# Redesigning a minibinder for a DUF2147 protein

The target was a DUF2147 domain-containing protein from Catalimonadaceae.

Target sequence: MKSIVLSLILFSIHFNLLAQDAKAVIGVWYTADQRGKVEIYPCEDEYCGKLVWMKDPNGPDGKPRKDVENPDPALQNRTIQGLQILKNLEYDEDGEYEDGEIYDPESGKTYSCLMRLSEDGNNLEIRGYIGFSLIGRSEEWTRTK

Starting minibinder: MSFRSKPNGKNGDKLEEIRDFLEEIAEAVVEIEKDVKAGKKSLSEYAKELKKGIKSLEKIIEEIEDPKLKESHELLLVLYRAFLKLLQ

This is the structural model for those sequences.
């Protein structure tokens, strides 16, 4: 009896070591150029991301950078730092998060997005794409917390 | 995340962008080959997705005013179309 229970416990531990936890992506990540930090957090049954820090948060006039490239004029006066730029990332398996969106304030464009978390949980590939996920633009973000 | 070329110069910047896109194509072929051999997805299913991507990208390009951003997206469109021909 106890030998069977110990075997089931060891099997469960072994299985967990081979699979990524969906919550492993939660944290604060440096963008590839280290000019921004994105906090990834759960939003309902998905994952979202907010631009919580910018290296250069103010424009040449000394005022906070505004979302001036946004296609909606009503949103153009909002401050870029603090914006939710990732949304709708759905965990699939093995560190993969799919069918999301990423907003780029520099261009005002929104792209489809997926994320892939490294096995050690400290590197995050962010891929933006348009209608075909295998070909797009990818960056590697690094965990800060 | 940006689809524009990295700001660092003129012709060297364009050649790096082309190399990056070609590397993306090579990686896509590896993933497609894996999926097809595993029976997970067919070449025709991938071609259908790529056709959707081409249509979406064409619409986005019509809305881009910035010449550099437009050129970057047009390069991606050329690559999508070339890759579709290879899948057919």
């Amino acid at each position: 009896m106890k030998s069977i229970v110990l075997s089931l416990i060891l099997f469960s531990i072994h299985f967990n070591l081979l699979a990524q936890d969906a919550k492993a992506v939660i944290g604060v990540w440096y963008t590839a150029d280290q000019r921004g930090k994105v906090e990834i957090y759960p939003c309902e049954d998905e994952y979202c991301g907010k631009l919580v820090w910018m290296k250069d948060p103010n424009g040449p006039d000394g005022k906070p950078r505004k979302d001036v490239e946004n296609p909606d004029p009503a949103l153009q006066n909002r401050t870029i730092q603090g914006l939710q730029i990732l949304k709708n990332l759905e965990y699939d398996e093995d560190g993969e998060y799919e069918d999301g969106e990423i907003y780029d304030p520099e261009s005002g464009k929104t792209y489809s997005c997926l994320m892939r978390l490294s096995e050690d949980g400290n590197n995050l590939e962010i891929r933006g794409y348009i209608g075909f996920s295998l070909i797009g633009r990818s960056e590697e973000w690094t965990r800060t917390k | 995340m940006s689809f524009r070329s990295k700001p660092n110069g003129k012709n060297g910047d364009k050649l790096e962008e082309i190399r990056d896109f070609l590397e993306e194509i090579a990686e896509a072929v590896v993933e497609i080959e894996k999926d097809v051999k595993a029976g997970k997805k067919s070449l025709s299913e991938y071609a259908k997705e790529l056709k959707k991507g081409i249509k979406s990208l064409e619409k986005i390009i019509e809305e881009i005013e910035d010449p550099k951003l437009k050129e970057s997206h047009e390069l991606l469109l050329v690559l999508y179309r070339a890759f579709l021909k290879l899948l057919q």

Every structure and binding outcome here was predicted by computer modeling, and none was measured.

1. The first round paired A28L with L69F. Binder Ala28, in the first helix, sat against target Leu134, while Leu69, in the third, grazed target Ser107 and Tyr111. The prediction was a large setback, so the starting design remained the parent sequence. The variant could not be placed reliably on the target. Either larger side chain might have crowded the interface.

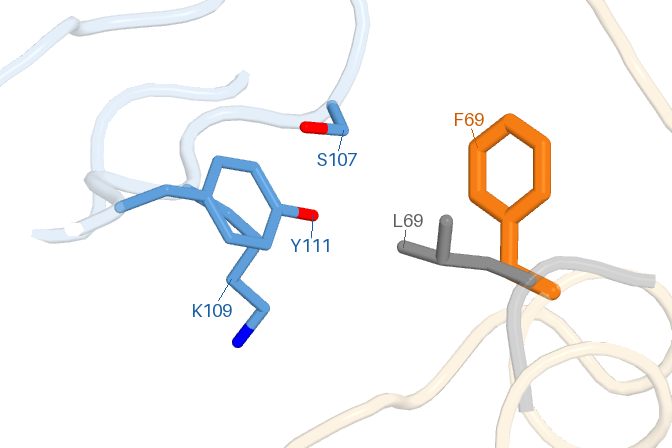
L69F overlaid on the parent's pose near target Ser107, Lys109 and Tyr111, with the old side chain gray, the new one orange and target residues blue. Throughout, dashed lines are the polar contacts of just the one model drawn; the text follows the consensus of the predictions, so the two can differ.

2. R4K changed an arginine in the binder's N-terminal loop that formed a salt bridge with target Glu106. Predicted binding came out level with the parent sequence, which stayed. Lysine kept the charge but found no lasting partner, suggesting that the bridge contributed little.

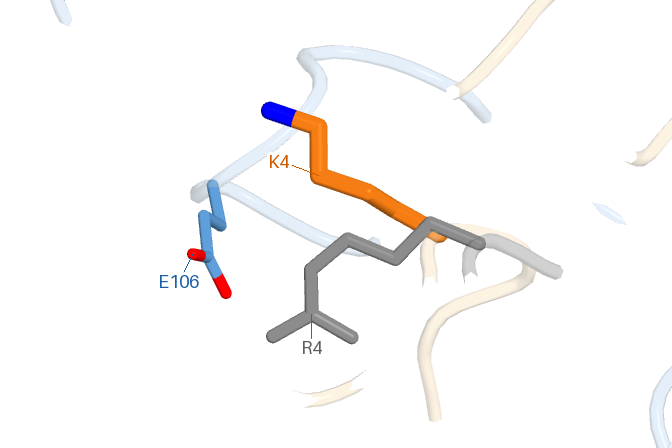
R4K beside target Glu106.

3. I32E replaced a first-helix isoleucine that rested against target Leu134. With it, the binder was predicted to bind far worse, and the change was dropped. No dependable complex emerged, probably because a charged carboxylate is costly to bury against leucine.

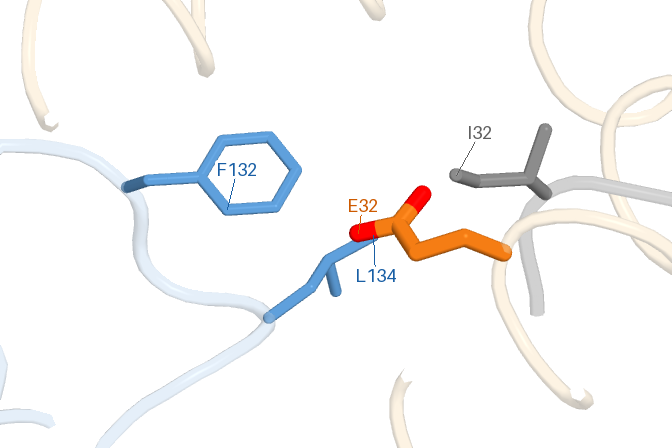
I32E overlaid on the parent's pose near target Phe132 and Leu134.

4. Next came A28L with F83L. Binder Ala28 touched target Leu134, and Phe83, in the third helix, touched target Phe132 and Ile135. The modeled result was a large setback with no settled binding position, and both changes were discarded. Sharing A28L with round 1 made crowding at position 28 a suspect, though that change was not tested alone.

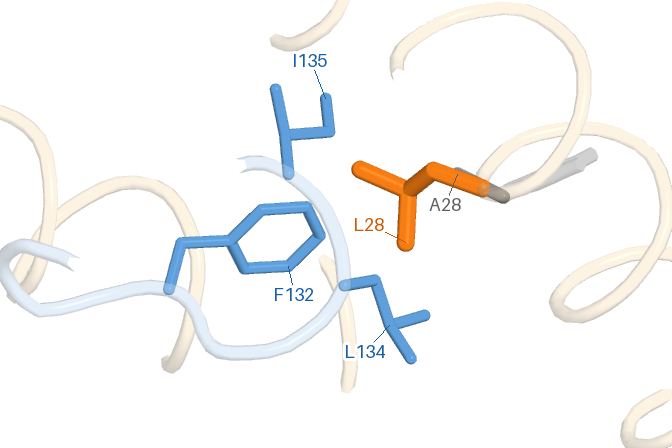
A28L overlaid on the parent's pose near target Phe132, Leu134 and Ile135.

5. This round combined S56I and Y80V. Binder Ser56, in the second helix, brushed target Ile130. Tyr80, in the third, hydrogen-bonded to the backbone of target Ile130 and Ile135 and lay against Phe132 and Ile135. Predicted binding fell far below the parent's, and the pair was dropped. The complex was too uncertain to read. Valine cannot reproduce tyrosine's side-chain hydrogen bonds, but either change could have contributed.

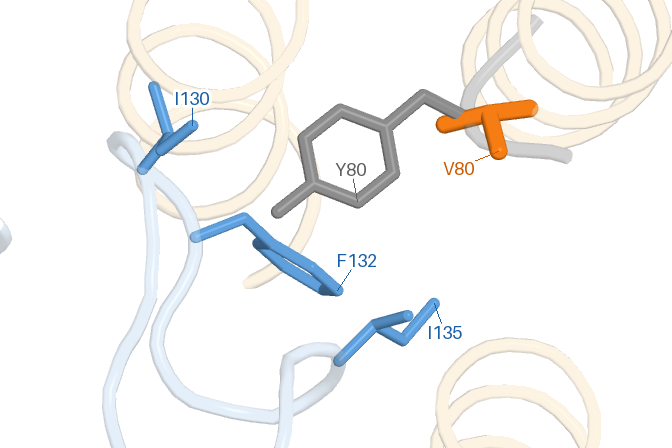
Y80V overlaid on the parent's pose near target Ile130, Phe132 and Ile135.

6. M1F changed the binder's first residue, which lay across target Ile102, Ile126, Arg127 and Glu139. The variant was predicted to bind better and became the parent sequence. Phe1 touched target Ile102, Gly128, Arg137 and Glu139, and binder Phe3 gained a backbone hydrogen bond to Arg137. A flat, rigid ring plausibly covered this patch of strand better than flexible methionine.

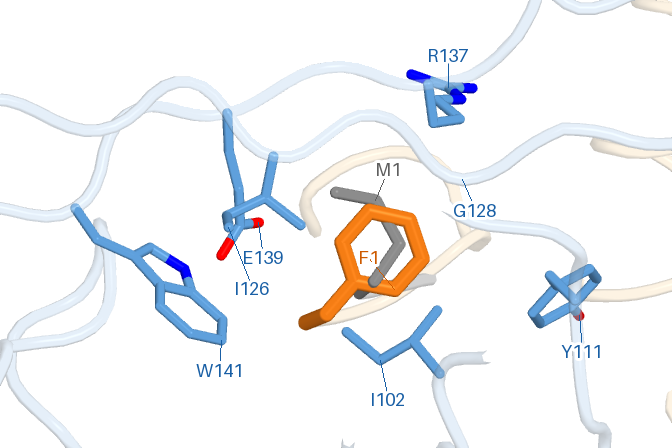
M1F among target Ile102, Ile126, Gly128, Arg137 and Glu139.

7. F83L was then tried alone, on a parent whose Phe83 touched target Ile135. The prediction was an improvement, and the change was carried forward. Leu83 met target Phe132 instead. Binder Glu24 and Ser72 gained polar contacts with target Arg137, and Lys40 paired with target Glu93, although Phe3 lost its new hydrogen bond. The smaller side chain may have let the helices settle differently. This result also strengthened the case against A28L in round 4.

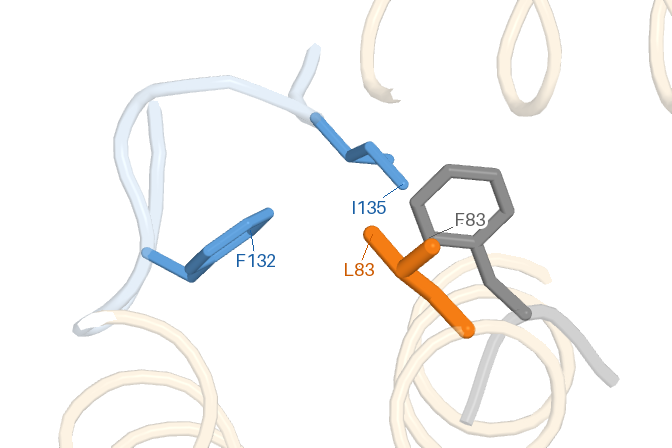
F83L beside target Phe132 and Ile135.

8. F21Y added a hydroxyl to a first-helix residue that had no consistent target contact in this parent. Modeled binding was weaker, so Phe21 stayed. Tyr21 only skimmed target Arg137, while binder Glu24 switched its salt bridge from Arg137 to Arg127. The hydroxyl may have disturbed that neighborhood without adding a useful bond.

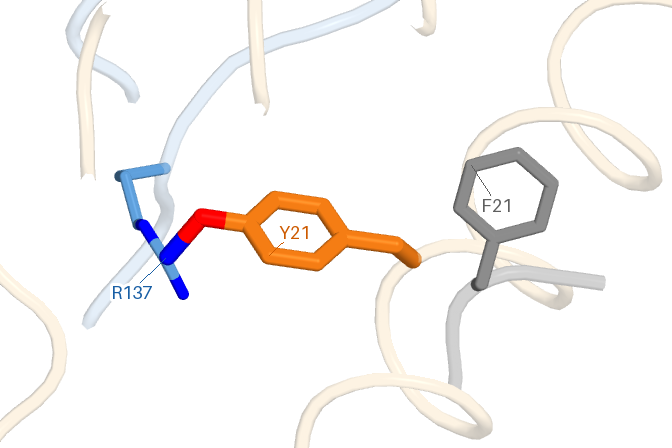
F21Y near target Arg137.

9. S56A removed the hydroxyl from the binder serine at the edge of target Ile130. Binding was predicted to be about the same, and the parent was retained. Alanine made equally faint contact, suggesting that the hydroxyl was dispensable and both residues were too short to do much.

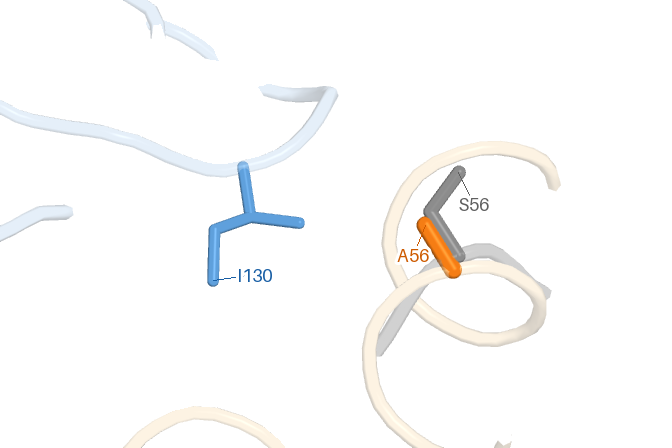
S56A near target Ile130.

10. R4K returned alongside S56L. Binder Arg4 still formed its salt bridge with target Glu106, and Ser56 just reached target Ile130. Together they gave a predicted improvement and entered the parent sequence. Lys4 only grazed Glu106, Leu56 nestled against Ile130, and binder Glu63 gained a salt bridge with target Lys109. Added hydrophobic contact would fit R4K's earlier neutrality, but S56L was not tested alone, so the gain belonged to the pair.

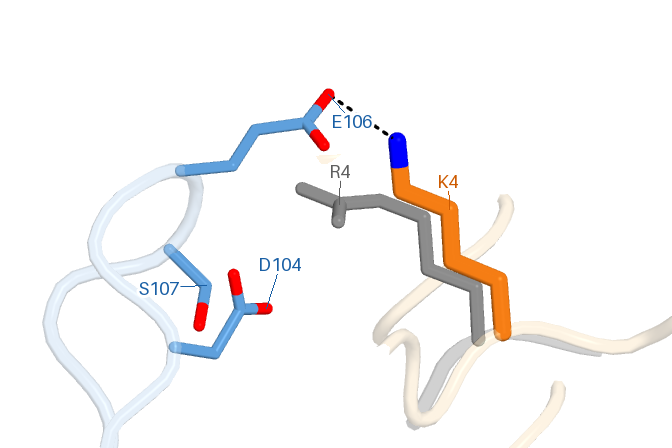
R4K near target Asp104, Glu106 and Ser107.

11. Y46F took the hydroxyl off a second-helix tyrosine lying against target Phe132 and Leu134. Predicted binding dropped steeply, and Tyr46 was kept. The model found no convincing placement for the variant. The parent's contacts did not explain this, since the hydroxyl had shown no hydrogen bond to the target.

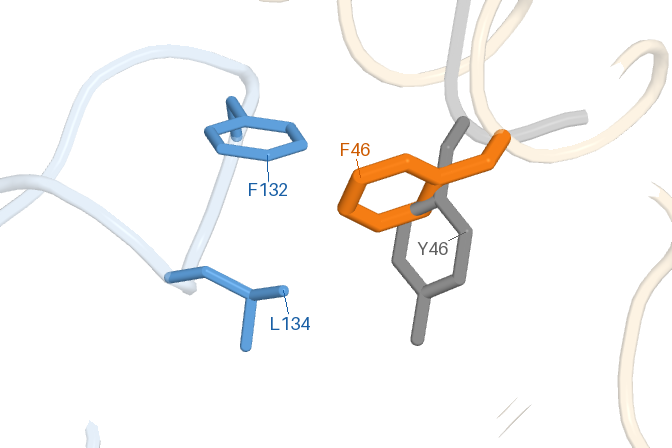
Y46F overlaid on the parent's pose near target Phe132 and Leu134.

12. G53L put a side chain on a second-helix glycine in slight contact with target Ile130 and Gly131. The variant was expected to bind far worse and was set aside. Its position on the target was unresolved. Glycine probably left room for the target's loop, which leucine would have obstructed.

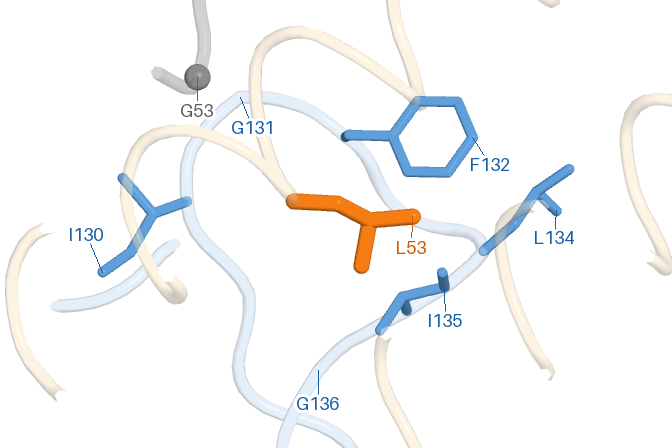
G53L overlaid on the parent's pose beside the target loop from Ile130 to Gly136.

13. Y46I swapped the binder tyrosine beside target Phe132 and Leu134 for a branched aliphatic residue. The prediction was a large setback, leaving the parent unchanged. Ile46 touched Phe132 but not Leu134, and binder Ser72 lost its hydrogen bonds to target Arg137. Given round 11, hydrophobicity alone seemed insufficient here, and tyrosine's full length or hydroxyl may have mattered.

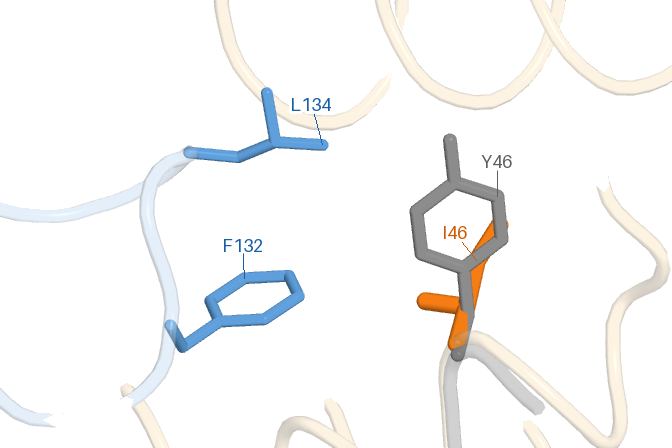
Y46I beside target Phe132 and Leu134.

14. L79P replaced a third-helix leucine that leaned on target Ile135. Modeled binding fell far short of the parent's, and the change was dropped. No trustworthy complex formed. Proline lacks the backbone NH that a helix needs, so it likely distorted the helix presenting binder Leu76, Tyr80 and Leu83.

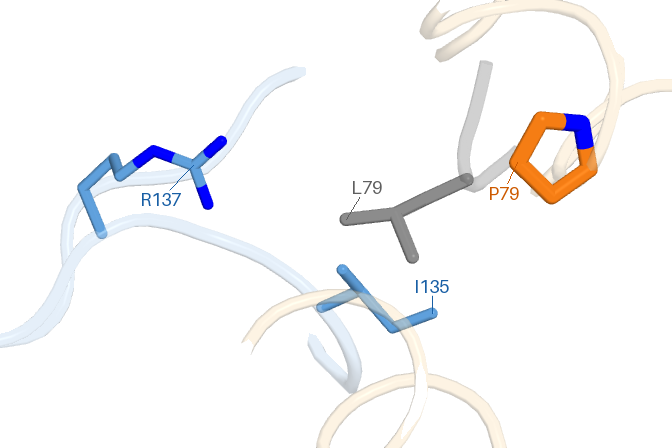
L79P overlaid on the parent's pose near target Ile135 and Arg137.

15. F1Y added a hydroxyl to the binder ring that now touched target Ile102, Ile126, Gly128, Arg137 and Glu139. The variant was predicted to bind much worse, so Phe1 stayed. Tyr1 moved to target Tyr111, Gly136 and Arg137, and binder Ser2 lost its backbone hydrogen bond to target Glu139. The original site apparently suited a nonpolar tip, as both methionine and phenylalanine offered.

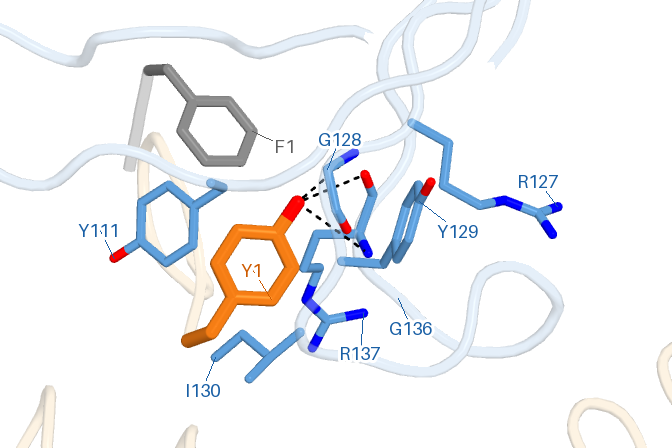
F1Y near target Tyr111, Gly136 and Arg137, with the parent binder overlaid on the new pose.

16. L76Q made a polar residue of a third-helix leucine that touched target Ile135. The computed result was a setback, and the parent stood. Gln76 hydrogen-bonded to the backbone of target Gly136 but left Ile135, while binder Ser72 lost its backbone bond to target Arg137. The new bond seemingly did not repay those losses.

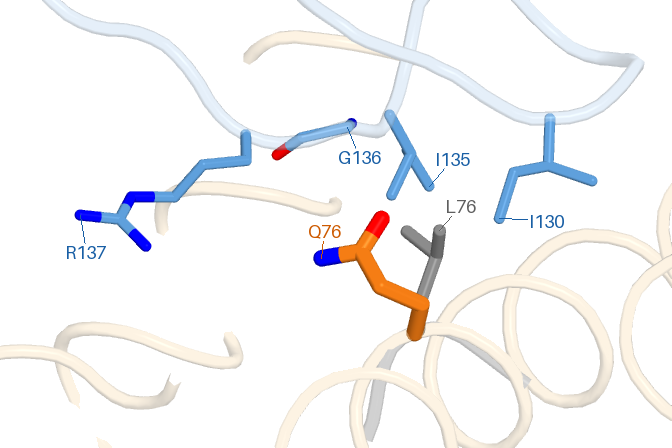
L76Q near target Ile135, Gly136 and Arg137.

17. K6T changed a lysine in the binder's N-terminal loop that had no regular partner on the target. Predicted binding matched the parent's, and the change was not adopted. Threonine found no partner either, consistent with a position outside the working interface.

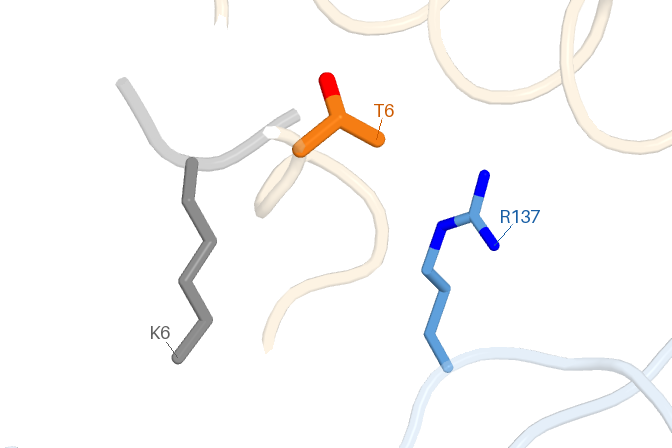
K6T and target Arg137, with the parent binder overlaid on the new pose.

18. Y80R replaced the binder tyrosine that now hydrogen-bonded to the backbone of target Ile130, Phe132 and Ile135 while resting against the latter two. The variant was expected to bind far worse and was discarded. Arg80 still bonded to the backbone of Ile130 and Ile135 but lost the hydrophobic contacts. Hydrogen bonds without the ring appeared inadequate, and charge may have been unwelcome in this nonpolar loop.

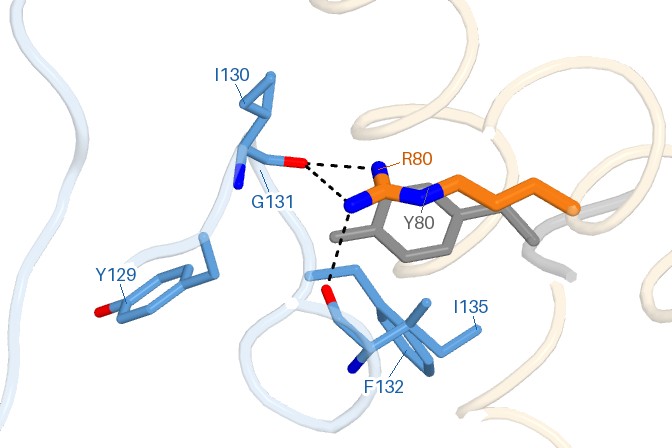
Y80R beside target Ile130, Phe132 and Ile135.

19. Y80F removed only the hydroxyl from that same tyrosine, the group bonding to the target backbone. The prediction was a large setback, and Tyr80 stayed. Phe80 kept its contact with target Phe132 and Ile135 but made no hydrogen bonds. Together with round 18, this suggested that the site needed both ring and hydroxyl.

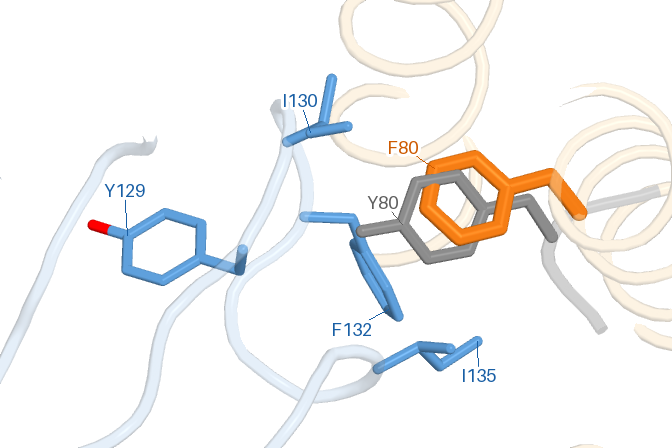
Y80F beside target Ile130, Phe132 and Ile135.

The best design came from round 10 and carried M1F, R4K, S56L and F83L. It had a confidently modeled interface and was predicted to bind far better than the starting design.

Final sequence: FSFKSKPNGKNGDKLEEIRDFLEEIAEAVVEIEKDVKAGKKSLSEYAKELKKGIKLLEKIIEEIEDPKLKESHELLLVLYRALLKLLQ

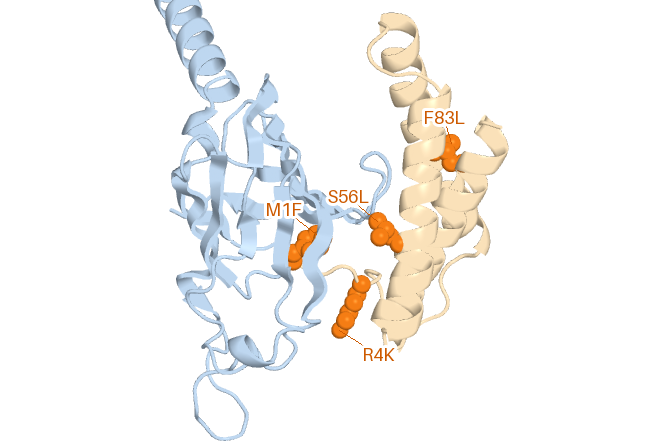
The final complex, with the target pale blue, the binder pale orange and side chains that differ from the start as orange spheres.

The predictions favored a binder that wrapped the target's hydrophobic loop, from Ile130 to Ile135, in closely fitted side chains. Binder Leu56, Leu57 and Ile60 covered target Ile130, while Tyr46, Leu50 and Leu83 met target Phe132. Binder Ile32 and Tyr46 lay against target Leu134, and Ala28, Leu76 and Leu79 against target Ile135. Tyrosine was preferred at binder position 46 and at 80, where it combined ring contact with backbone hydrogen bonds.

On the neighboring strands, the models favored phenylalanine at binder position 1, with Phe3 alongside. Polar contacts completed the interface: binder Glu24 and Ser72 with target Arg137, His73 with target Tyr111, and Glu63 with target Lys109. Binder positions 4 and 6 tolerated the changes tried.

The predictions argued against charged or polar replacements at binder positions 32 and 76, added hydroxyls at 1 and 21, and proline at 79. They also favored leaving room for the target's loop with glycine at 53 and, less certainly, alanine at 28.